# Minibinder design against a PH domain-containing protein from Lishizhenia

Target, a PH domain-containing protein from Lishizhenia (possibly one domain of it): MKWIGKRTSVVDQKDTLSFVIYPEPIGWKKHLIGFWFLLWLAIGAYVTSELFRGYEENQQIVLFIFMAFWMYFAVRVGKTTLYQYFGKELIKINDHELILKKATGSYGKSNRLFLENITKMREVELKDNSFQSIFENSPWVAGTPRIEFEYLGKTYSFGRKLNPSDRRLIYNYITKRITKNVRQANKA

Starting binder: QYYFPDMSDEELDRLYEEAVRKQSARNPDIPESQIRRHILDLLRWAAPDGNPATYLEILREVIQ

Predicted complex (target, then binder):
């Protein structure tokens, strides 16, 4: 078992290469964001109950506009909160496939991708001091993936908020193993 | 009818705890609770069928 930074662990076996990537630690701040999310849910429940009080049409329109605003932030902050508590990114490379799973707890869709069809694997950099960089590094968002690749015309990605050194090591590890396994398959 | 009767949960638990100790000693900056979760997630991810032989192989690699 080898560590890449503090968030990523790798086990390199003869038949498989396995990675586990945990969220960037934000310490106690995830508890503050979680508490704020619970309060936001309580506010939504209160406003929903007010919709049944028989307000006038103009007042009902304002309440519905607020509920749309509320839903947007509930979804955004809720996804980040769940990711911080239960999120992980799981990558496994066997002889013929890359299996990518972005999990929340035990739930998540696994994508099984043949190695020979994976192309254009690249690292993604955010420019320092850009507004996008500052927002994406905040504790309020899960962040953008830092490694991308293409599979049959579709873009896949992983490695949310990876720092450049961890990103580079993971990229090199994965691309080396893919190249090795594709070469071995072609020698058959 | 492939059964591994020589495997025991007690031996796996012992190796798991040794793996946690070794990784904690090698990586003092990483909380032990996080190391425990990483090892468990790697075991489940690498061997989803729960094959004890695969678990032993992974745990031995973690310990080395």
């Amino acid at each position: 078992m080898k560590w890449i930074g503090k968030r990523t662990s790798v086990v390199d076996q003869k038949d498989t290469l396995s990675f586990v990537i945990y969220p960037e630690p934000i310490g106690w701040k995830k508890h503050l964001i979680g508490f704020w999310f619970l309060l936001w849910l309580a506010i939504g429940a209160y406003v929903t109950s007010e919709l049944f009080r028989g307000y006038e049409e103009n007042q009902q329109i304002v309440l519905f506009i607020f509920m749309a605003f509320w839903m947007y932030f509930a979804v955004r902050v809720g996804k980040t909160t769940l990711y911080q508590y239960f999120g992980k990114e799981l990558i496994k490379i066997n002889d013929h496939e890359l299996i990518l799973k972005k999990a929340t707890g035990s739930y998540g869709k696994s994508n099984r991708l043949f190695l020979e069809n994976i192309t254009k694997m690249r690292e993604v950099e955010l420019k320092d001091n850009s507004f996008q960089s500052i927002f994406e590094n905040s504790p309020w968002v899960a962040g953008t993936p830092r490694i991308e690749f293409e599979y049959l015309g579709k873009t896949y990605s992983f490695g949310r908020k990876l720092n450049p050194s961890d990103r580079r090591l993971i990229y090199n590890y994965i691309t080396k193993r893919i190249t090795k396994n594709v070469r071995q398959a072609n020698k058959a | 009818q492939y059964y591994f009767p020589d495997m025991s949960d007690e031996e796996l638990d012992r190796l798991y705890e040794e793996a946690v100790r070794k990784q904690s000693a090698r990586n003092p900056d990483i909380p032990e609770s996080q190391i425990r979760r990483h090892i468990l997630d790697l075991l489940r991810w690498a061997a989803p069928d729960g094959n004890p032989a695969t678990y032993l192989e992974i745990l031995r690699e973690v310990i080395q």

All structures and binding effects here are model predictions, and none is an experimental finding.

Candidate 1. The starting binder is the first template, the best design so far, and it receives the swap I58L. Binder Ile58, in helix 3, rests against target Val11 and Gln13. After the swap, the binder is predicted to show about the same affinity as the template. Leu58 keeps Gln13 but not Val11, and binder His38 loses a hydrogen bond to the backbone of target Arg7. The two isomers seem about equally suitable here, and the template stays.

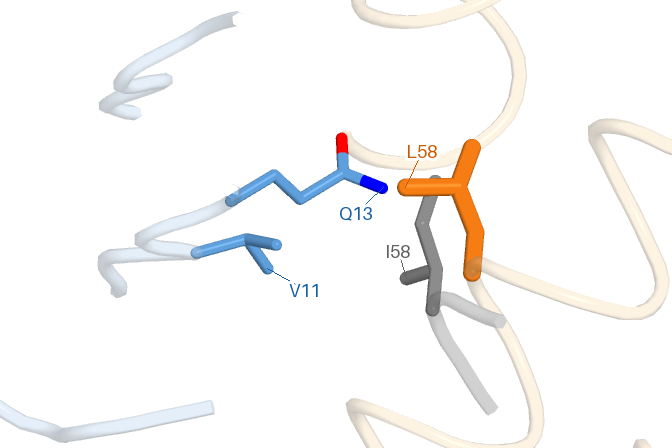
I58L beside target Val11 and Gln13, with the old side chain gray, the new one orange and target residues blue. In every panel, a dashed line is a polar contact in that particular model; a bond that most other predictions lack is treated as absent in the text.

Candidate 2. The swaps are H38Y, D41N and E57K. In binder helix 2, His38 lies against target Trp3, Thr8, Ser9, Val20 and Tyr22, and hydrogen-bonds to Ser9 and the Arg7 backbone. Binder Asp41 contacts target Val20, hydrogen-bonds to Tyr22 and forms a salt bridge with Lys88, while Glu57 only grazes target Gln13. The predicted effect on binding is strongly unfavorable, and the template stays. No reliable bound structure emerges. Tyrosine may be too large for the histidine's site, and neutral asparagine cannot form the salt bridge, but the swaps' effects cannot be separated.

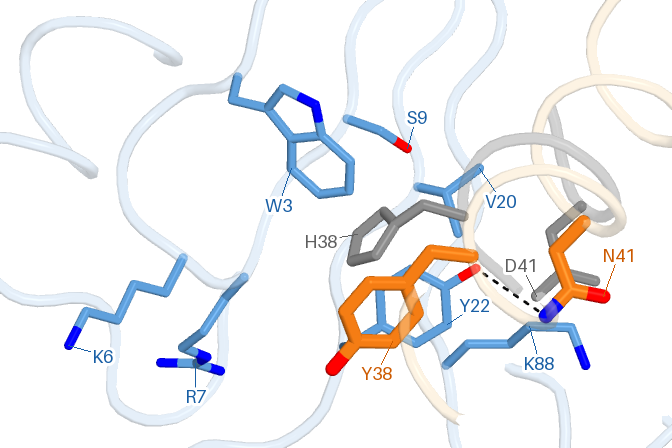
H38Y and D41N with target Trp3, Ser9, Val20, Tyr22 and Lys88.

Candidate 3. This combines R37W, H38Y and E57T. Binder Arg37 leans on target Tyr22 and hydrogen-bonds to it through its own backbone; His38 and Glu57 sit as described above. If these swaps are introduced, the predicted verdict is severe impairment, so none is kept. The binder's position becomes uncertain. Adjacent large aromatics may crowd the surface around target Trp3 and Tyr22, and H38Y is shared with the previous loss.

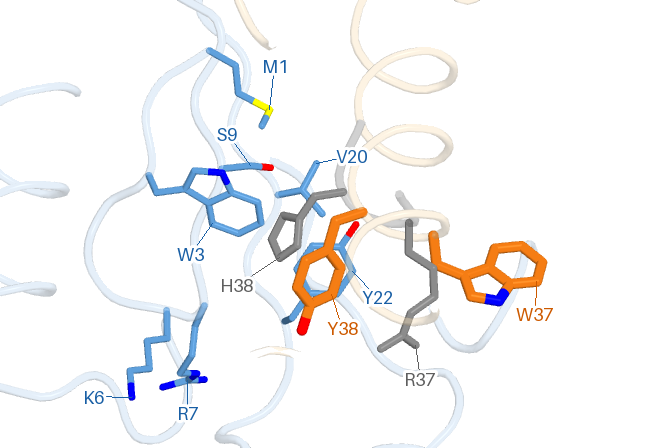
H38Y and R37W with target Trp3, Arg7, Ser9, Val20 and Tyr22.

Candidate 4. The swaps are P48A, T54A and V62R. Binder Pro48, in a loop, brushes target Lys92, and Thr54 brushes Gln13. Val62, in helix 3, sits against target Met1. With these swaps, the binder is expected to lose much affinity, and the template stays. There is no dependable complex to inspect. A long, charged arginine plausibly suits Met1 poorly, although removing the proline could also disturb the binder's loop.

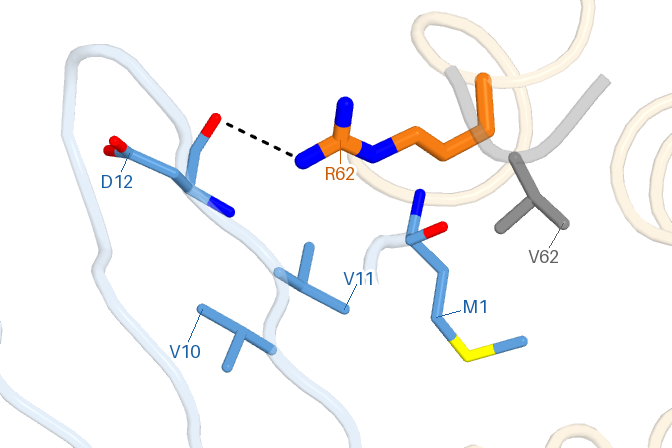
V62R near target Met1, Val10, Val11 and Asp12.

Candidate 5. This combines I30D, Q34E and E61H. Binder Ile30, in a loop, contacts target Trp3 and Lys6, and Gln34 hydrogen-bonds to the Lys6 backbone. Glu61 lies loosely near target Met1, Val11, Asp12 and Gln13. The computed call on binding is unfavorable, and the swaps are dropped. The binding mode is unresolved. One possible cause is that aspartate puts a charge where a nonpolar side chain covered the Trp3 ring.

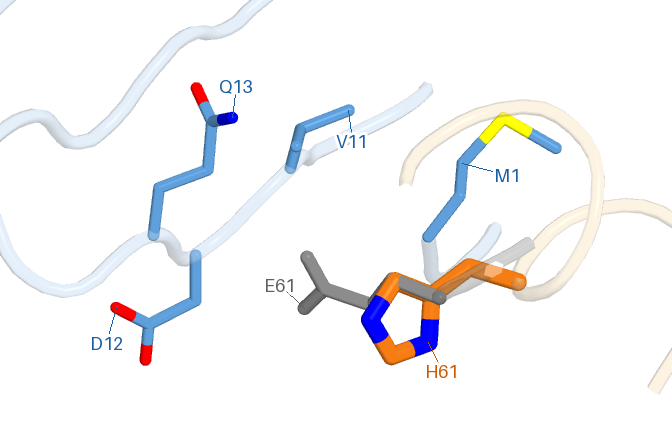
E61H near target Met1, Val11, Asp12 and Gln13.

Candidate 6. The single swap is L42M. Binder Leu42, in helix 2, contacts target Met1, Val11, Ser18 and Val20. If it is introduced, the predicted verdict is improvement, and this becomes the template. Met42 gives up Met1, keeps the rest and reaches target Ser9, Val10 and Phe19, while binder Ile58 loses its hold on Val11 and Gln13. The flexible, unbranched side chain probably follows the surface of these strands more closely than leucine does.

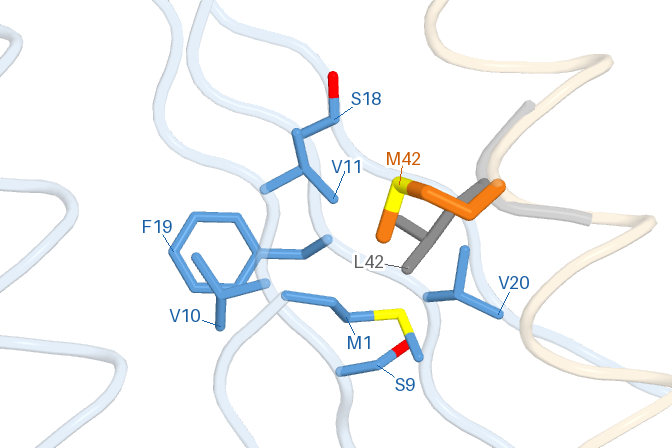
L42M with target Ser9, Val10, Val11, Ser18, Phe19 and Val20.

Candidate 7. The swaps are Q23N and A46V. Binder Gln23, in helix 1, touches target Met1 and hydrogen-bonds to Trp3; Ala46, in helix 2, just reaches target Ser18. After these swaps, the model predicts a gain in affinity, and both carry forward. Asn23 keeps the Trp3 bond without touching Met1, and Val46 lightly meets Gln13, Ser18 and Lys92. Binder His38 adds a backbone hydrogen bond to target Tyr22, and Met42 now contacts Met1. Helix 2 may be seated more snugly, though neither swap can be credited alone.

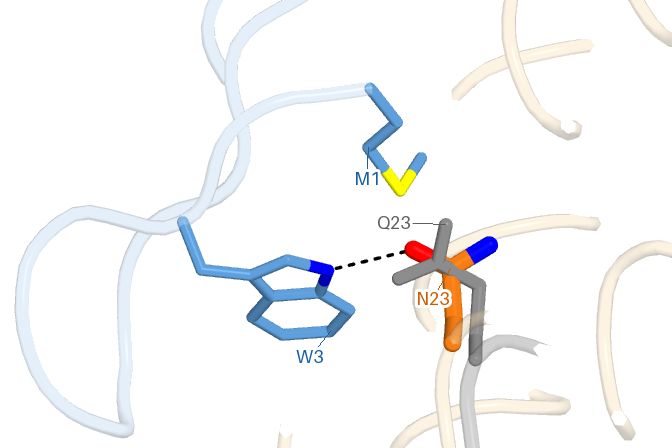
Q23N beside target Met1 and Trp3.

Candidate 8. This combines N27F, H38Y and W45D. Binder Asn27, in a loop, touches target Trp3, and His38 holds its site between Trp3 and Tyr22. Binder Trp45 lies across target Leu90, Ile91, Lys92, Ile99 and Lys101, with hydrogen bonds to the Ile91 backbone and, from its own backbone, to Lys92. The modelled effect on binding is strongly unfavorable, and the template stays. The binder cannot be placed with confidence. Aspartate cannot supply tryptophan's broad nonpolar face, even with lysines nearby, and H38Y is again a suspect.

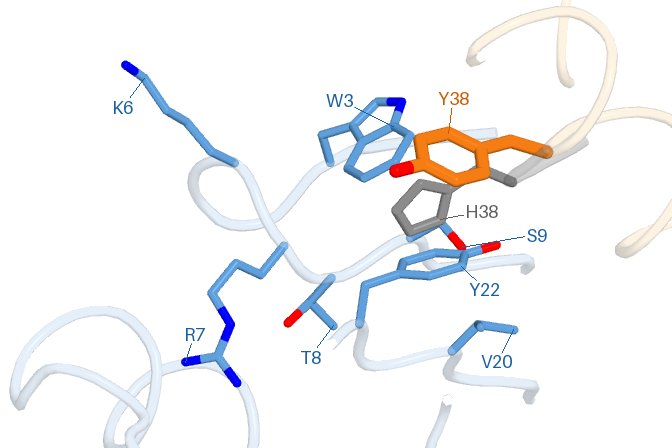
H38Y with target Trp3, Arg7, Thr8, Ser9, Val20 and Tyr22.

Candidate 9. The swaps are Q34V and V62I. Binder Gln34 hydrogen-bonds to the target Lys6 backbone and touches Tyr22. Val62 rests on target Met1, and their backbones share a hydrogen bond. If this pair is introduced, binding is expected to improve, and both enter the template. Val34 loses the Lys6 bond and only skims Tyr22, so that bond appears dispensable. Ile62 keeps both interactions with Met1 and may cover it better, but the contacts do not clearly explain the gain.

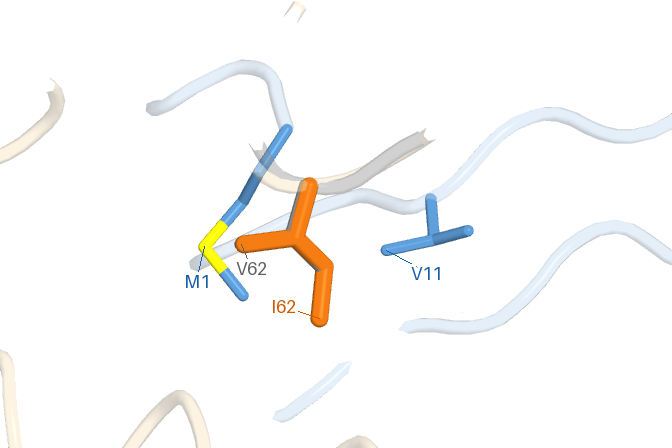
V62I beside target Met1 and Val11.

Candidate 10. This pairs D29I with M42F. Binder Asp29, in a loop, lies against target Lys6. Met42 contacts target Met1, Ser9 to Val11, and Ser18 to Val20. After these swaps, the binder is predicted to show a large loss in affinity, and neither is kept. No trustworthy arrangement of the complex results. A rigid ring may not fit where methionine bends, and isoleucine also removes a negative charge beside Lys6.

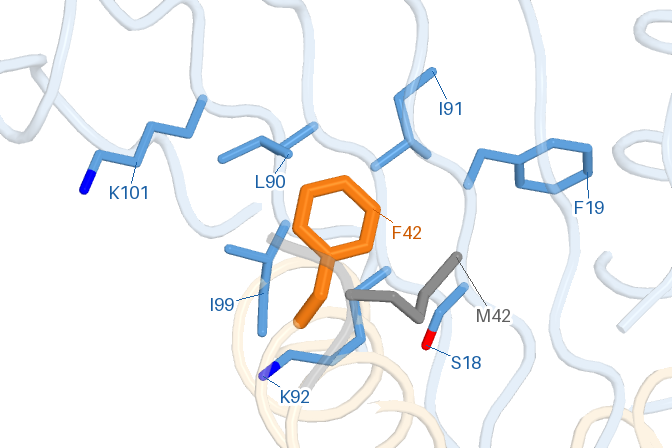
M42F, with the variant laid onto the earlier design's pose, near target Ser18, Phe19, Leu90, Ile91 and Lys92.

Candidate 11. The swaps are I30F and H38N. Binder Ile30 contacts target Trp3 and Lys6, and His38 bonds to Arg7, Ser9 and Tyr22 while touching Trp3, Thr8 and Val20. The predicted call on binding is unfavorable, so the template stays. Phe30 keeps the isoleucine's partners. Asn38 still touches Trp3 and bonds to Ser9 and Tyr22, but loses Arg7, Thr8 and Val20. Binder Asn23 and Asn27 also lose Trp3, and Arg37 loses its bond to Tyr22. Asparagine probably underfills the site, and the larger Phe30 may displace its neighbors from Trp3.

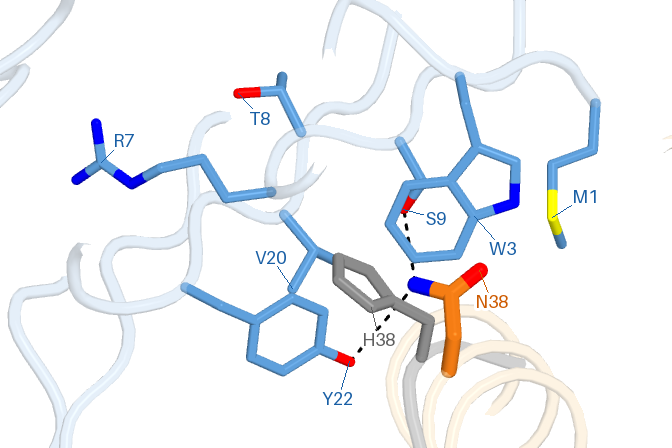
H38N with target Trp3, Arg7, Thr8, Ser9, Val20 and Tyr22.

Candidate 12. This pairs V46D with Q64N. Binder Val46 makes light contact with target Gln13, Ser18 and Lys92, and the terminal Gln64 grazes target Met1. If these are introduced, the computed verdict is essentially no change, and the template stays. Asp46 gains a hydrogen bond to Ser18, while Asn64 remains marginal. The new bond may only repay the cost of stripping water from a carboxylate.

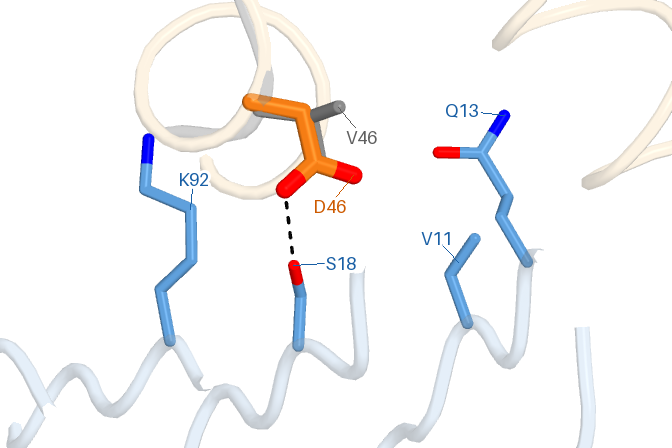
V46D near target Val11, Gln13, Ser18 and Lys92.

Candidate 13. The single swap is R44M. Binder Arg44, in helix 2, has no consistent contact with the target. After the swap, predicted affinity is about level with the template, which stays. Met44 finds no lasting partner either, which likely explains why losing the charge matters little.

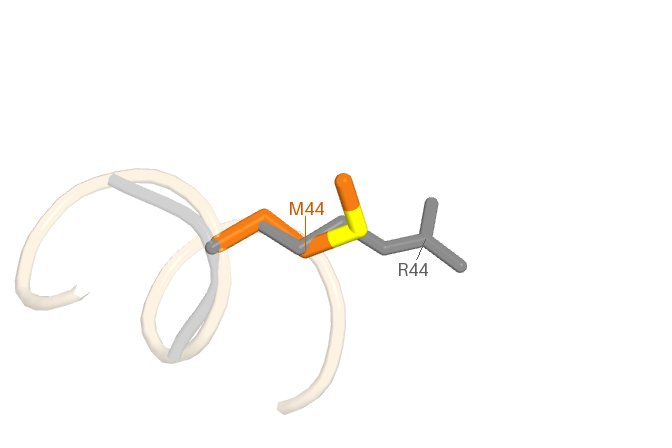
R44M, with no target residue close enough to be drawn.

Candidate 14. The swaps are D41M and M42W. Binder Asp41 hydrogen-bonds to target Tyr22 and forms the salt bridge with Lys88; Met42 lies along the strands carrying Val11 and Val20. The predicted effect on binding is strongly unfavorable, and both are dropped. The model yields no reliable complex. Methionine at 41 cannot replace the carboxylate's interactions, and tryptophan may overfill site 42. Both readings fit candidates 2 and 10, but neither swap is isolated.

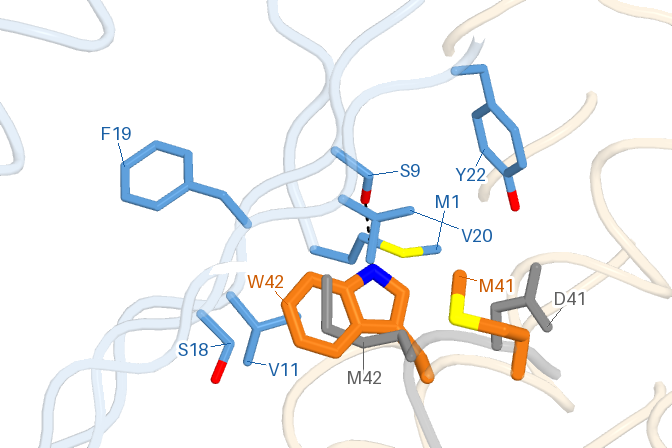
M42W and D41M with target Ser9, Val11, Ser18, Phe19, Val20 and Tyr22.

Candidate 15. This combines Y2P, N51D and I58L. Binder Tyr2 and Asn51 are loop residues without persistent target contacts, and Ile58 now only brushes target Gln13. If these are introduced, the predicted verdict is improvement, and all carry forward. Pro2 and Asp51 remain off the interface and Leu58 still brushes Gln13, but binder Glu61 now rests against Gln13 and hydrogen-bonds to it. A small shift of helix 3 could be responsible. I58L alone was neutral on the starting binder, so the gain cannot be assigned to it.

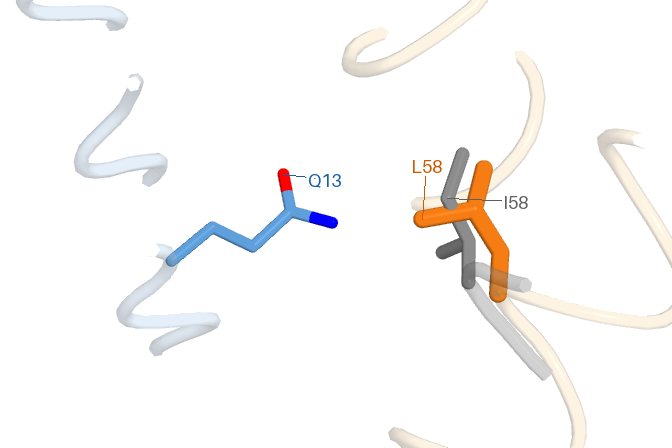
I58L beside target Gln13.

Candidate 15 is the best design overall, carrying Y2P, Q23N, Q34V, L42M, A46V, N51D, I58L and V62I. It is predicted to bind far better than the starting binder, with a confidently modelled interface.

Final binder: QPYFPDMSDEELDRLYEEAVRKNSARNPDIPESVIRRHILDMLRWVAPDGDPATYLELLREIIQ

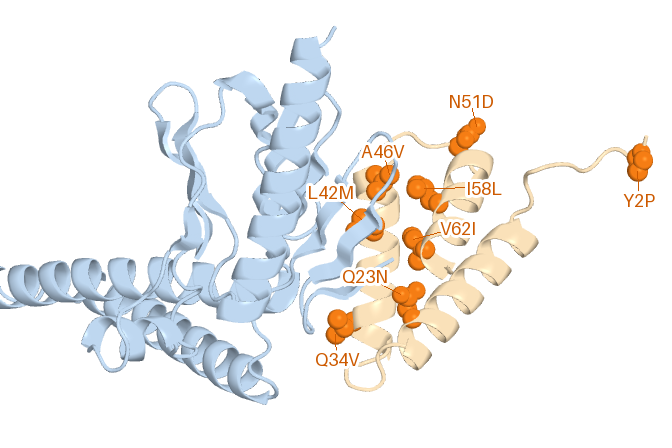
The final complex, with the target pale blue, the binder pale orange and side chains that differ from the start as orange spheres.

The predictions favor an interface carried by binder helix 2. They favor histidine at 38, combining ring contact with hydrogen bonds between target Trp3, Ser9 and Tyr22, and aspartate at 41 for target Tyr22 and Lys88. Position 42 suits a flexible nonpolar side chain along the target strands, and methionine there is the only gain traced to a single swap. Tryptophan at 45 covers the patch around target Leu90 and Ile99.

Around this core, the models favor binder Asn23 and Ile30 against target Trp3, a branched nonpolar residue at 62 against Met1, and Glu61 bonding to Gln13. Binder positions 44, 46 and 58 appear more tolerant. The swaps to avoid are large aromatics at 38 or 42, a smaller residue at 38, loss of the charge at 41, and charged residues at 30, 45 or 62. Each appears only alongside other swaps, so these cautions are inferences from predicted losses.